Researcher: The target is a HEPN domain-containing protein from an unclassified Candidatus Micrarchaeota, possibly just one domain of it. Its site is mostly helical, with some loop residues, and the binder is a 64-residue minibinder.

Target: MKRNLSDLLRDNEVKAVKPDEEQAKDCIAVAERDLKASLANLKMGEFDWAFAVAYNAMIQATRALMLAEGYAPVGEAHHKAVVDYAWMKLGASAEGEAEFFEHARKKRHHVVYDKAGTVTRREAEEALTHATKLVAAIKNKLKR

Starting design: DLAAFVRRNPGDPDLTLRALRERARRGLAGPLQREMARALARGDLGEAVYYFFAYEREERRRRQ

A model of the two together, with the target as the first chain:
């Protein structure tokens, strides 16, 4: 079940901040460099890192949208809040990409805390494909 | 073994950043390590890790 903005604010997982277009542009630039770095690691056969970097691109792009709209994630649960924000804002127009983002969050948690070395080439490729589409969807929403 | 450490910690960017920054402080030789250092200065961990792995592979070839 995906929470709405009121839930995230009430639970102190997202906070209102002054909208910041310049910081949003910086986060998009990071996301775009991450997409390139993910592809480079994928081609070199470093699938765990290709996956992790593609996931970070999704995080950074969604942070850009949040900052442009006057919000920022708070505290230790910030990845989940970022994913829920993406669902809330993109679910109608980019549902597949938002859905994959939650899957990637769970997979990344597994890789970090349970077992490194389990990401396949196919999984890394899929992550990069979805991250590329999510970044594009967010850039479109920001009217860049 | 730094390469093994970096490879097994893809989800801990803070530990990886610190390890790569420590490596860069001990000396940089050649273009791949300089590119790694530039990526680290921008906070571009994915790019830094790519250049680190590329450097490690090049060094392994040279010693064999």
């Amino acid at each position: 079940m995906k929470r709405n903005l009121s839930d995230l604010l009430r639970d102190n997982e997202v906070k209102a901040v002054k909208p910041d277009e310049e910081q949003a542009k910086d986060c998009i630039a990071v996301a775009e460099r991450d997409l390139k770095a993910s592809l480079a690691n994928l081609k070199m056969g470093e699938f765990d890192w290709a996956f992790a970097v593609a996931y970070n691109a999704m995080i950074q792009a969604t942070r850009a949208l949040m900052l442009a709209e006057g919000y920022a994630p708070v505290g230790e649960a910030h990845h989940k809040a970022v994913v829920d924000y993406a669902w809330m804002k993109l679910g109608a127009s980019a549902e597949g990409e938002a859905e994959f983002f939650e899957h990637a969050r769970k997979k990344r948690h597994h890789v970090v805390y349970d077992k490194a070395g389990t990401v396949t080439r196919r999984e890394a490729e899929e992550a990069l494909t979805h991250a590329t589409k999510l970044v594009a969807a967010i850039k479109n929403k920001l009217k860049r | 073994d730094l390469a093994a450490f970096v490879r097994r910690n893809p989800g801990d960017p803070d530990l990886t950043l610190r390890a790569l920054r420590e490596r860069a402080r001990r000396g940089l030789a050649g273009p791949l390590q300089r590119e790694m250092a530039r990526a680290l200065a921008r906070g571009d961990l994915g790019e830094a890790v790519y250049y680190f792995f590329a450097y490690e592979r090049e060094e392994r070839r040279r010693r064999q």

Modeller: Every structure and binding effect described here is computed, not measured. At the start, target Trp49 touches binder Val6, Pro10, Thr16, Leu45, Val49 and Phe53. Binder Arg7 and Arg57 form salt bridges with target Glu46, and binder Asp44 forms one with target Arg33.

Researcher: Characterise the effect of F53M with R57W on binding.

Modeller: Very unfavourable: predicted binding suffers badly. In binder helix 4, Phe53 lies against target Met44, Glu46 and Trp49, while Arg57 pairs with Glu46 and hydrogen-bonds to the Met44 backbone. The variant has no reliable placement. Tryptophan cannot keep that salt bridge, but either mutation could be responsible.

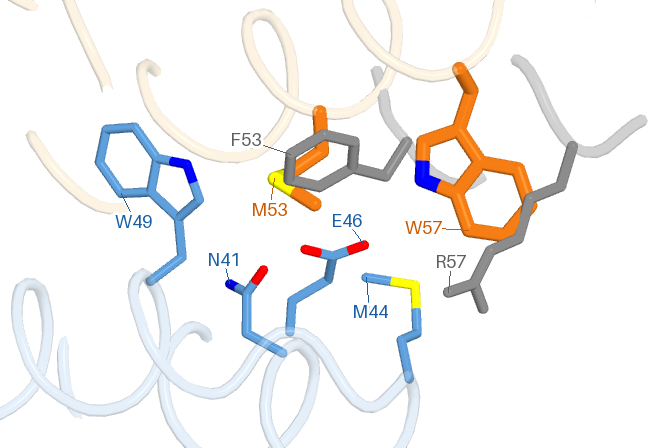
F53M and R57W beside target Met44, Glu46 and Trp49, with old side chains gray, new ones orange and target residues blue. Dashes in these pictures mark polar contacts in a single prediction; the description keeps to bonds found in a majority of the models.

Researcher: After G11F and A48F, how well does it bind?

Modeller: Far better, by prediction, and this becomes the working design. Loop residue Gly11 offers only a backbone hydrogen bond to target Arg108; Phe11 keeps it and nestles against target Phe51, Ala52, Arg108, Val111 and Val119. In helix 4, Phe48 reaches target Trp49, where Ala48 has no steady contact. The binder shifts, and its Gly43 backbone bonds to target Asn56 and Gln60. Burying more nonpolar surface probably helps, though neither mutation is isolated.

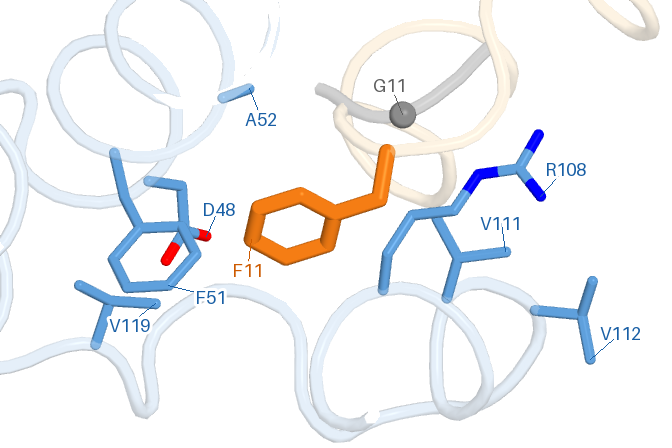
G11F among target Phe51, Ala52, Arg108, Val111 and Val119.

Researcher: Would R7Q tighten or loosen the grip?

Modeller: Loosen it greatly, the prediction says. Arg7 in helix 1 pairs with target Glu46, and with neutral glutamine no dependable pose emerges, suggesting that this salt bridge anchors the binder.

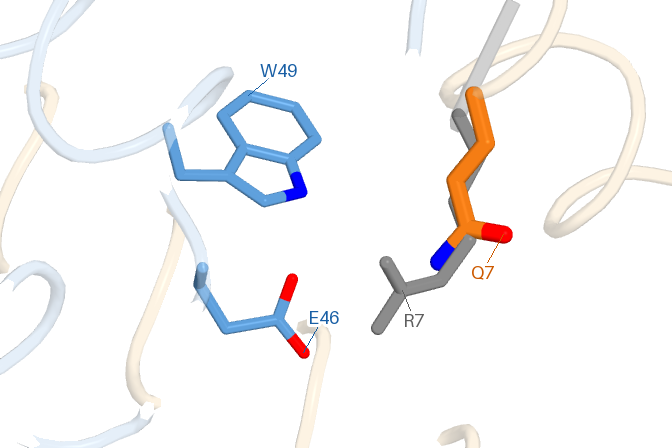
R7Q, overlaid on the earlier pose, near target Glu46 and Trp49.

Researcher: Does P10S with D44H do anything to binding?

Modeller: Yes, it sharply weakens predicted binding. Both are loop positions: Pro10 rests on target Asp48 and Trp49, while Asp44 touches target Val30 and pairs with Arg33. The variant cannot be placed with confidence, so the cause is unresolved.

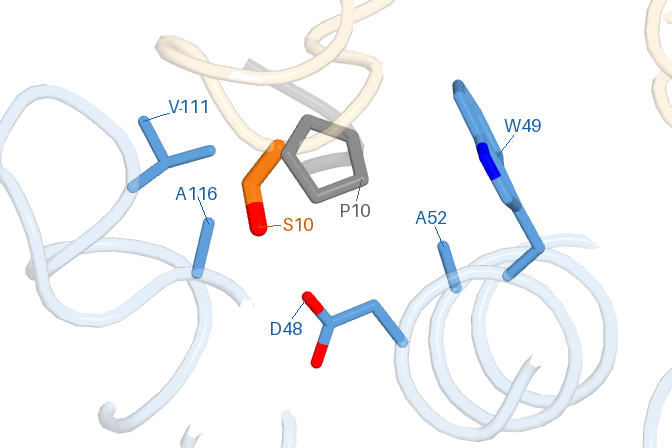
P10S, overlaid on the earlier pose, near target Asp48 and Trp49.

Researcher: Does binding get worse or better with D14I and F53L?

Modeller: Most likely neither, as modelled, so the working design stays. Ile14 in helix 2 gains contact with target Ala77. Leu53 keeps target Met44 and Glu46 but loses Asn41 and Trp49. The effects may be small or may cancel.

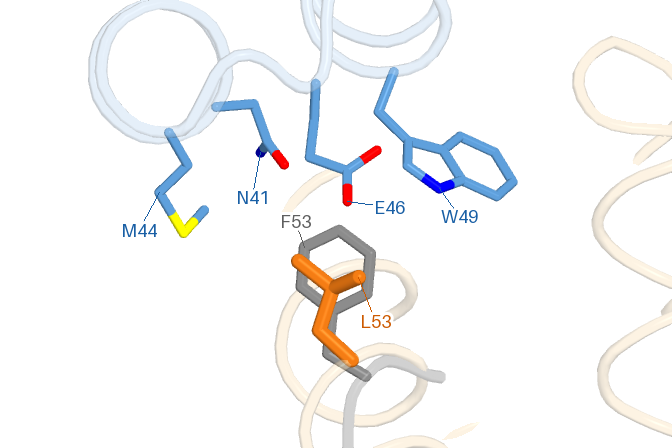
F53L beside target Asn41, Met44, Glu46 and Trp49.

Researcher: Characterise the effect of L45F.

Modeller: Unfavourable: computed binding suffers greatly. Leu45 in helix 4 fits against target Ala52, Val53 and Asn56. Phenylalanine loses Ala52, although its backbone bonds to target Asp34. The ring may be too bulky here.

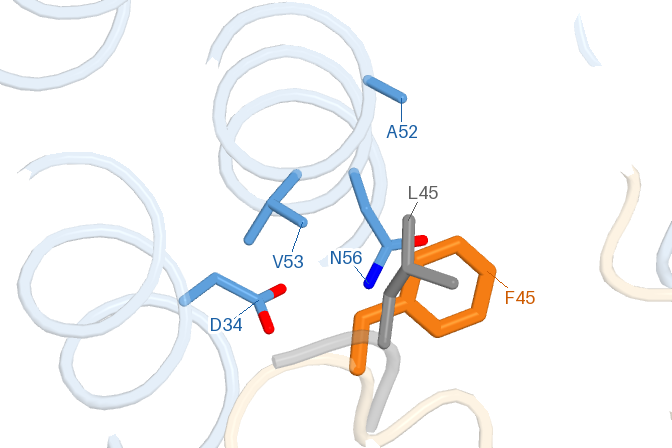
L45F beside target Asp34, Ala52, Val53 and Asn56.

Researcher: After F11Y and F52W, how well does it bind?

Modeller: Much less well, by prediction. Tyr11 hydrogen-bonds to target Asp48 and leaves Phe51, Ala52 and Val119, as though its hydroxyl draws the ring off that nonpolar patch. Position 52 in binder helix 4 touches target Trp49 either way. Binder Arg7 also loses its salt bridge, and either mutation could contribute.

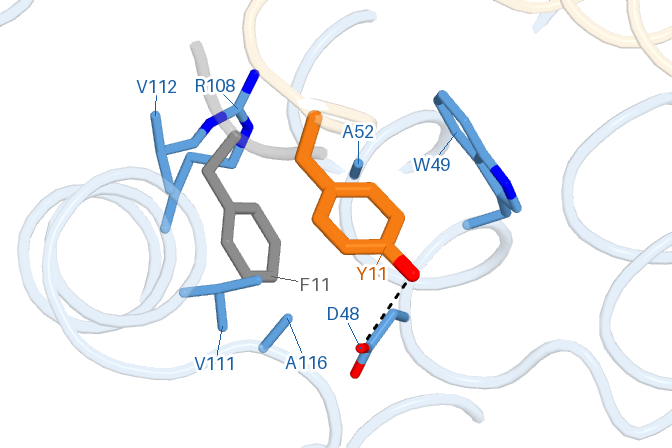
F11Y near target Asp48, Trp49, Arg108 and Val111.

Researcher: Would R7K tighten or loosen the grip?

Modeller: It is expected to loosen it greatly. Lysine keeps the charge that pairs Arg7 with target Glu46, yet gives no reliable pose. Since glutamine also fails, arginine's reach and forked hydrogen-bonding tip may matter beyond charge.

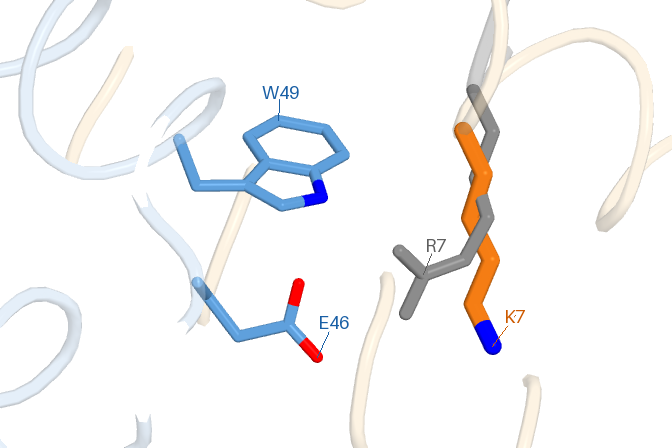
R7K near target Glu46 and Trp49.

Researcher: Does V6I do anything at all?

Modeller: Yes, it strengthens predicted binding and joins the working design. Both side chains lean from helix 1 onto target Trp49. Isoleucine's extra carbon may cover the ring better, though the contacts alone don't explain the gain.

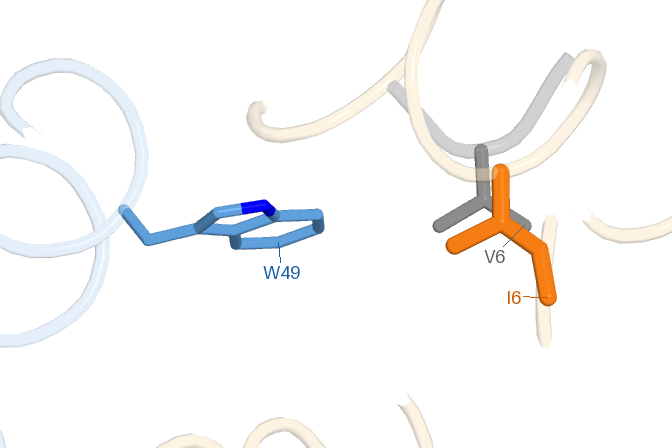
V6I beside target Trp49.

Researcher: Is binding worse or better with N9Q and F53I?

Modeller: Far worse, as computed. Binder loop position 9 has no lasting contact either way. Ile53 keeps only target Glu46, losing Asn41, Met44 and Trp49, and binder Pro10 comes off target Asp48 and Trp49. Leucine seems tolerated at 53, so isoleucine's branching near the backbone is a suspect, though N9Q isn't excluded.

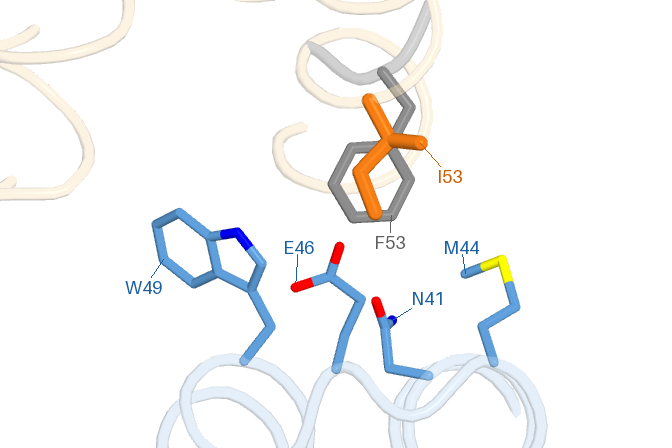
F53I beside target Asn41, Met44, Glu46 and Trp49.

Researcher: Characterise the effect of L45R with G46A.

Modeller: Strongly unfavourable for predicted binding. Arg45 keeps target Asn56 but loses Ala52 and Val53, nonpolar partners that probably suit a charge poorly. Next along helix 4, Ala46 touches target Arg33, replacing glycine's backbone bond to Asp34. Either loss could matter.

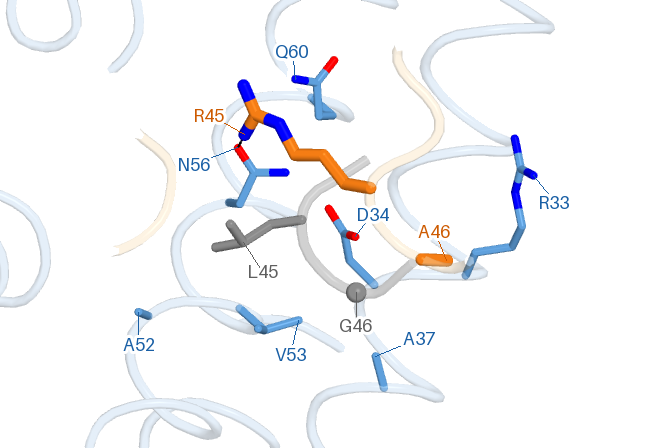
L45R and G46A near target Arg33, Asp34, Ala52, Val53 and Asn56.

Researcher: After R8I, how well does it bind?

Modeller: Less well, by prediction. Both side chains at this helix 1 position only graze target Ala116, so the contacts offer no explanation.

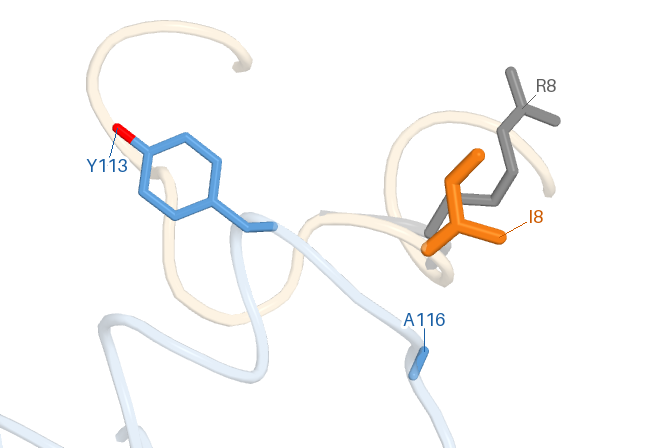
R8I near target Tyr113 and Ala116.

Researcher: Would F53H tighten or loosen the grip?

Modeller: Tighten it, as modelled, and the working design takes it. Histidine keeps phenylalanine's contacts with target Met44 and Glu46, gives up Trp49, and hydrogen-bonds to Asn41 instead of merely touching it. A polar ring seems to suit this partly polar spot.

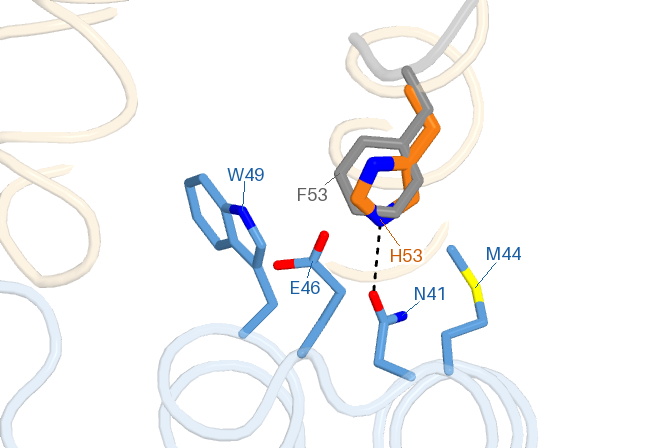
F53H beside target Asn41, Met44, Glu46 and Trp49.

Researcher: Does D44N do anything to binding?

Modeller: Not really; it is predicted to be neutral and isn't kept. Asn44 still touches target Val30, but loses both the salt bridge to target Arg33 and the repulsion from neighbouring Asp34. These plausibly offset each other.

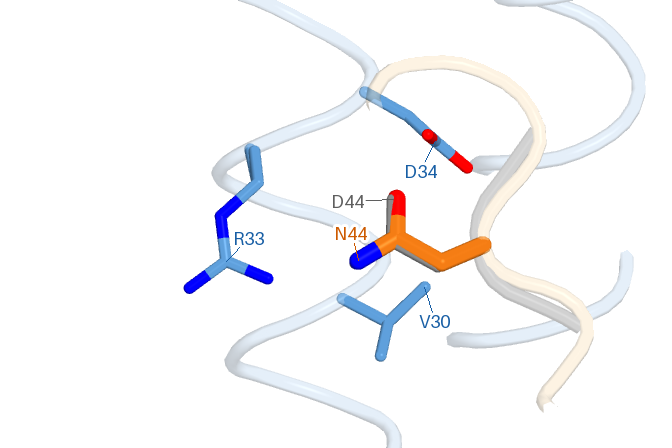
D44N beside target Val30, Arg33 and Asp34.

Researcher: Does binding get worse or better with F11Q and G43I?

Modeller: Much worse, the prediction says. Gln11 still touches target Ala52 and Arg108, but loses Phe51, Val111, Val119 and the backbone bond. Loop residue Ile43 keeps glycine's backbone bonds and adds packing against target Gln60. That points toward the missing ring, without proving it.

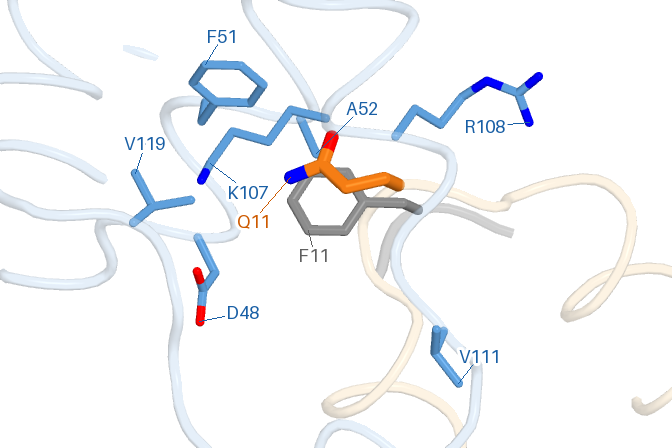
F11Q among target Phe51, Ala52, Arg108, Val111 and Val119.

Researcher: Characterise the effect of P13R.

Modeller: Unfavourable: expected binding drops steeply. Pro13 in helix 2 only brushes target Arg108, and arginine only brushes target Asn56, so contacts explain little. Proline's rigidity might help position the nearby Phe11 loop.

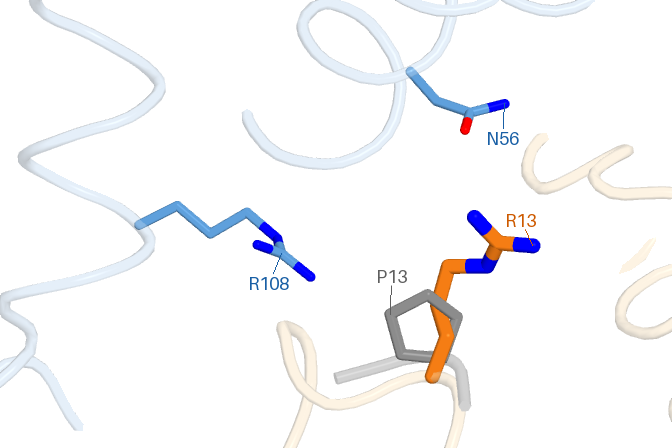
P13R near target Asn56 and Arg108.

Researcher: After F11D and G43R, how well does it bind?

Modeller: Far less well, as computed. Asp11 retains only target Arg108, abandoning the nonpolar patch, where a charge would probably be costly to bury. Arg43 keeps the backbone bond to target Asn56 but loses that to Gln60, so both mutations may hurt.

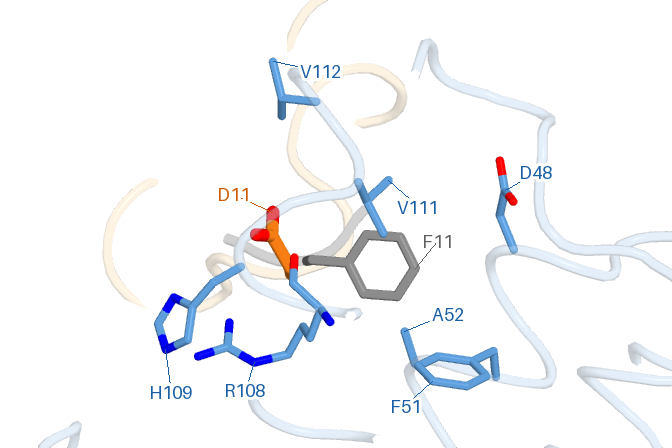
F11D near target Phe51, Ala52, Arg108 and Val111.

Researcher: Which design is best overall?

Modeller: The one carrying V6I, G11F, A48F and F53H. It is predicted to bind far better than the start, with a confidently modelled interface.

Final design: DLAAFIRRNPFDPDLTLRALRERARRGLAGPLQREMARALARGDLGEFVYYFHAYEREERRRRQ

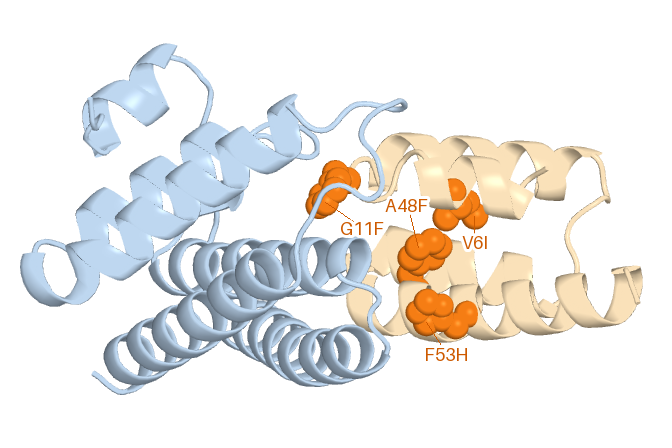
The whole final complex, with the target pale blue, the binder pale orange and the side chains from V6I, G11F, A48F and F53H as orange spheres.

Researcher: What does this target want from a binder?

Modeller: The predictions favour nonpolar cover for target Trp49, supplied by binder Ile6, Pro10, Phe48, Val49 and Phe52. They favour phenylalanine at binder position 11 for the patch around target Phe51 and Val111, and leucine at 45 against target Ala52 and Val53. The preferred polar partners are arginine at 7 for target Glu46 and histidine at 53 for target Asn41. Binder Gly43 and Gly46 contribute backbone hydrogen bonds, while position 44 accepts aspartate or asparagine.

They disfavour lysine or glutamine at binder position 7, phenylalanine at 45, and the mutations R8I and P13R, despite little contact at those two positions. Less certainly, because the evidence comes from paired mutations, they also disfavour polar or charged side chains at 11, arginine at 45 and isoleucine at 53.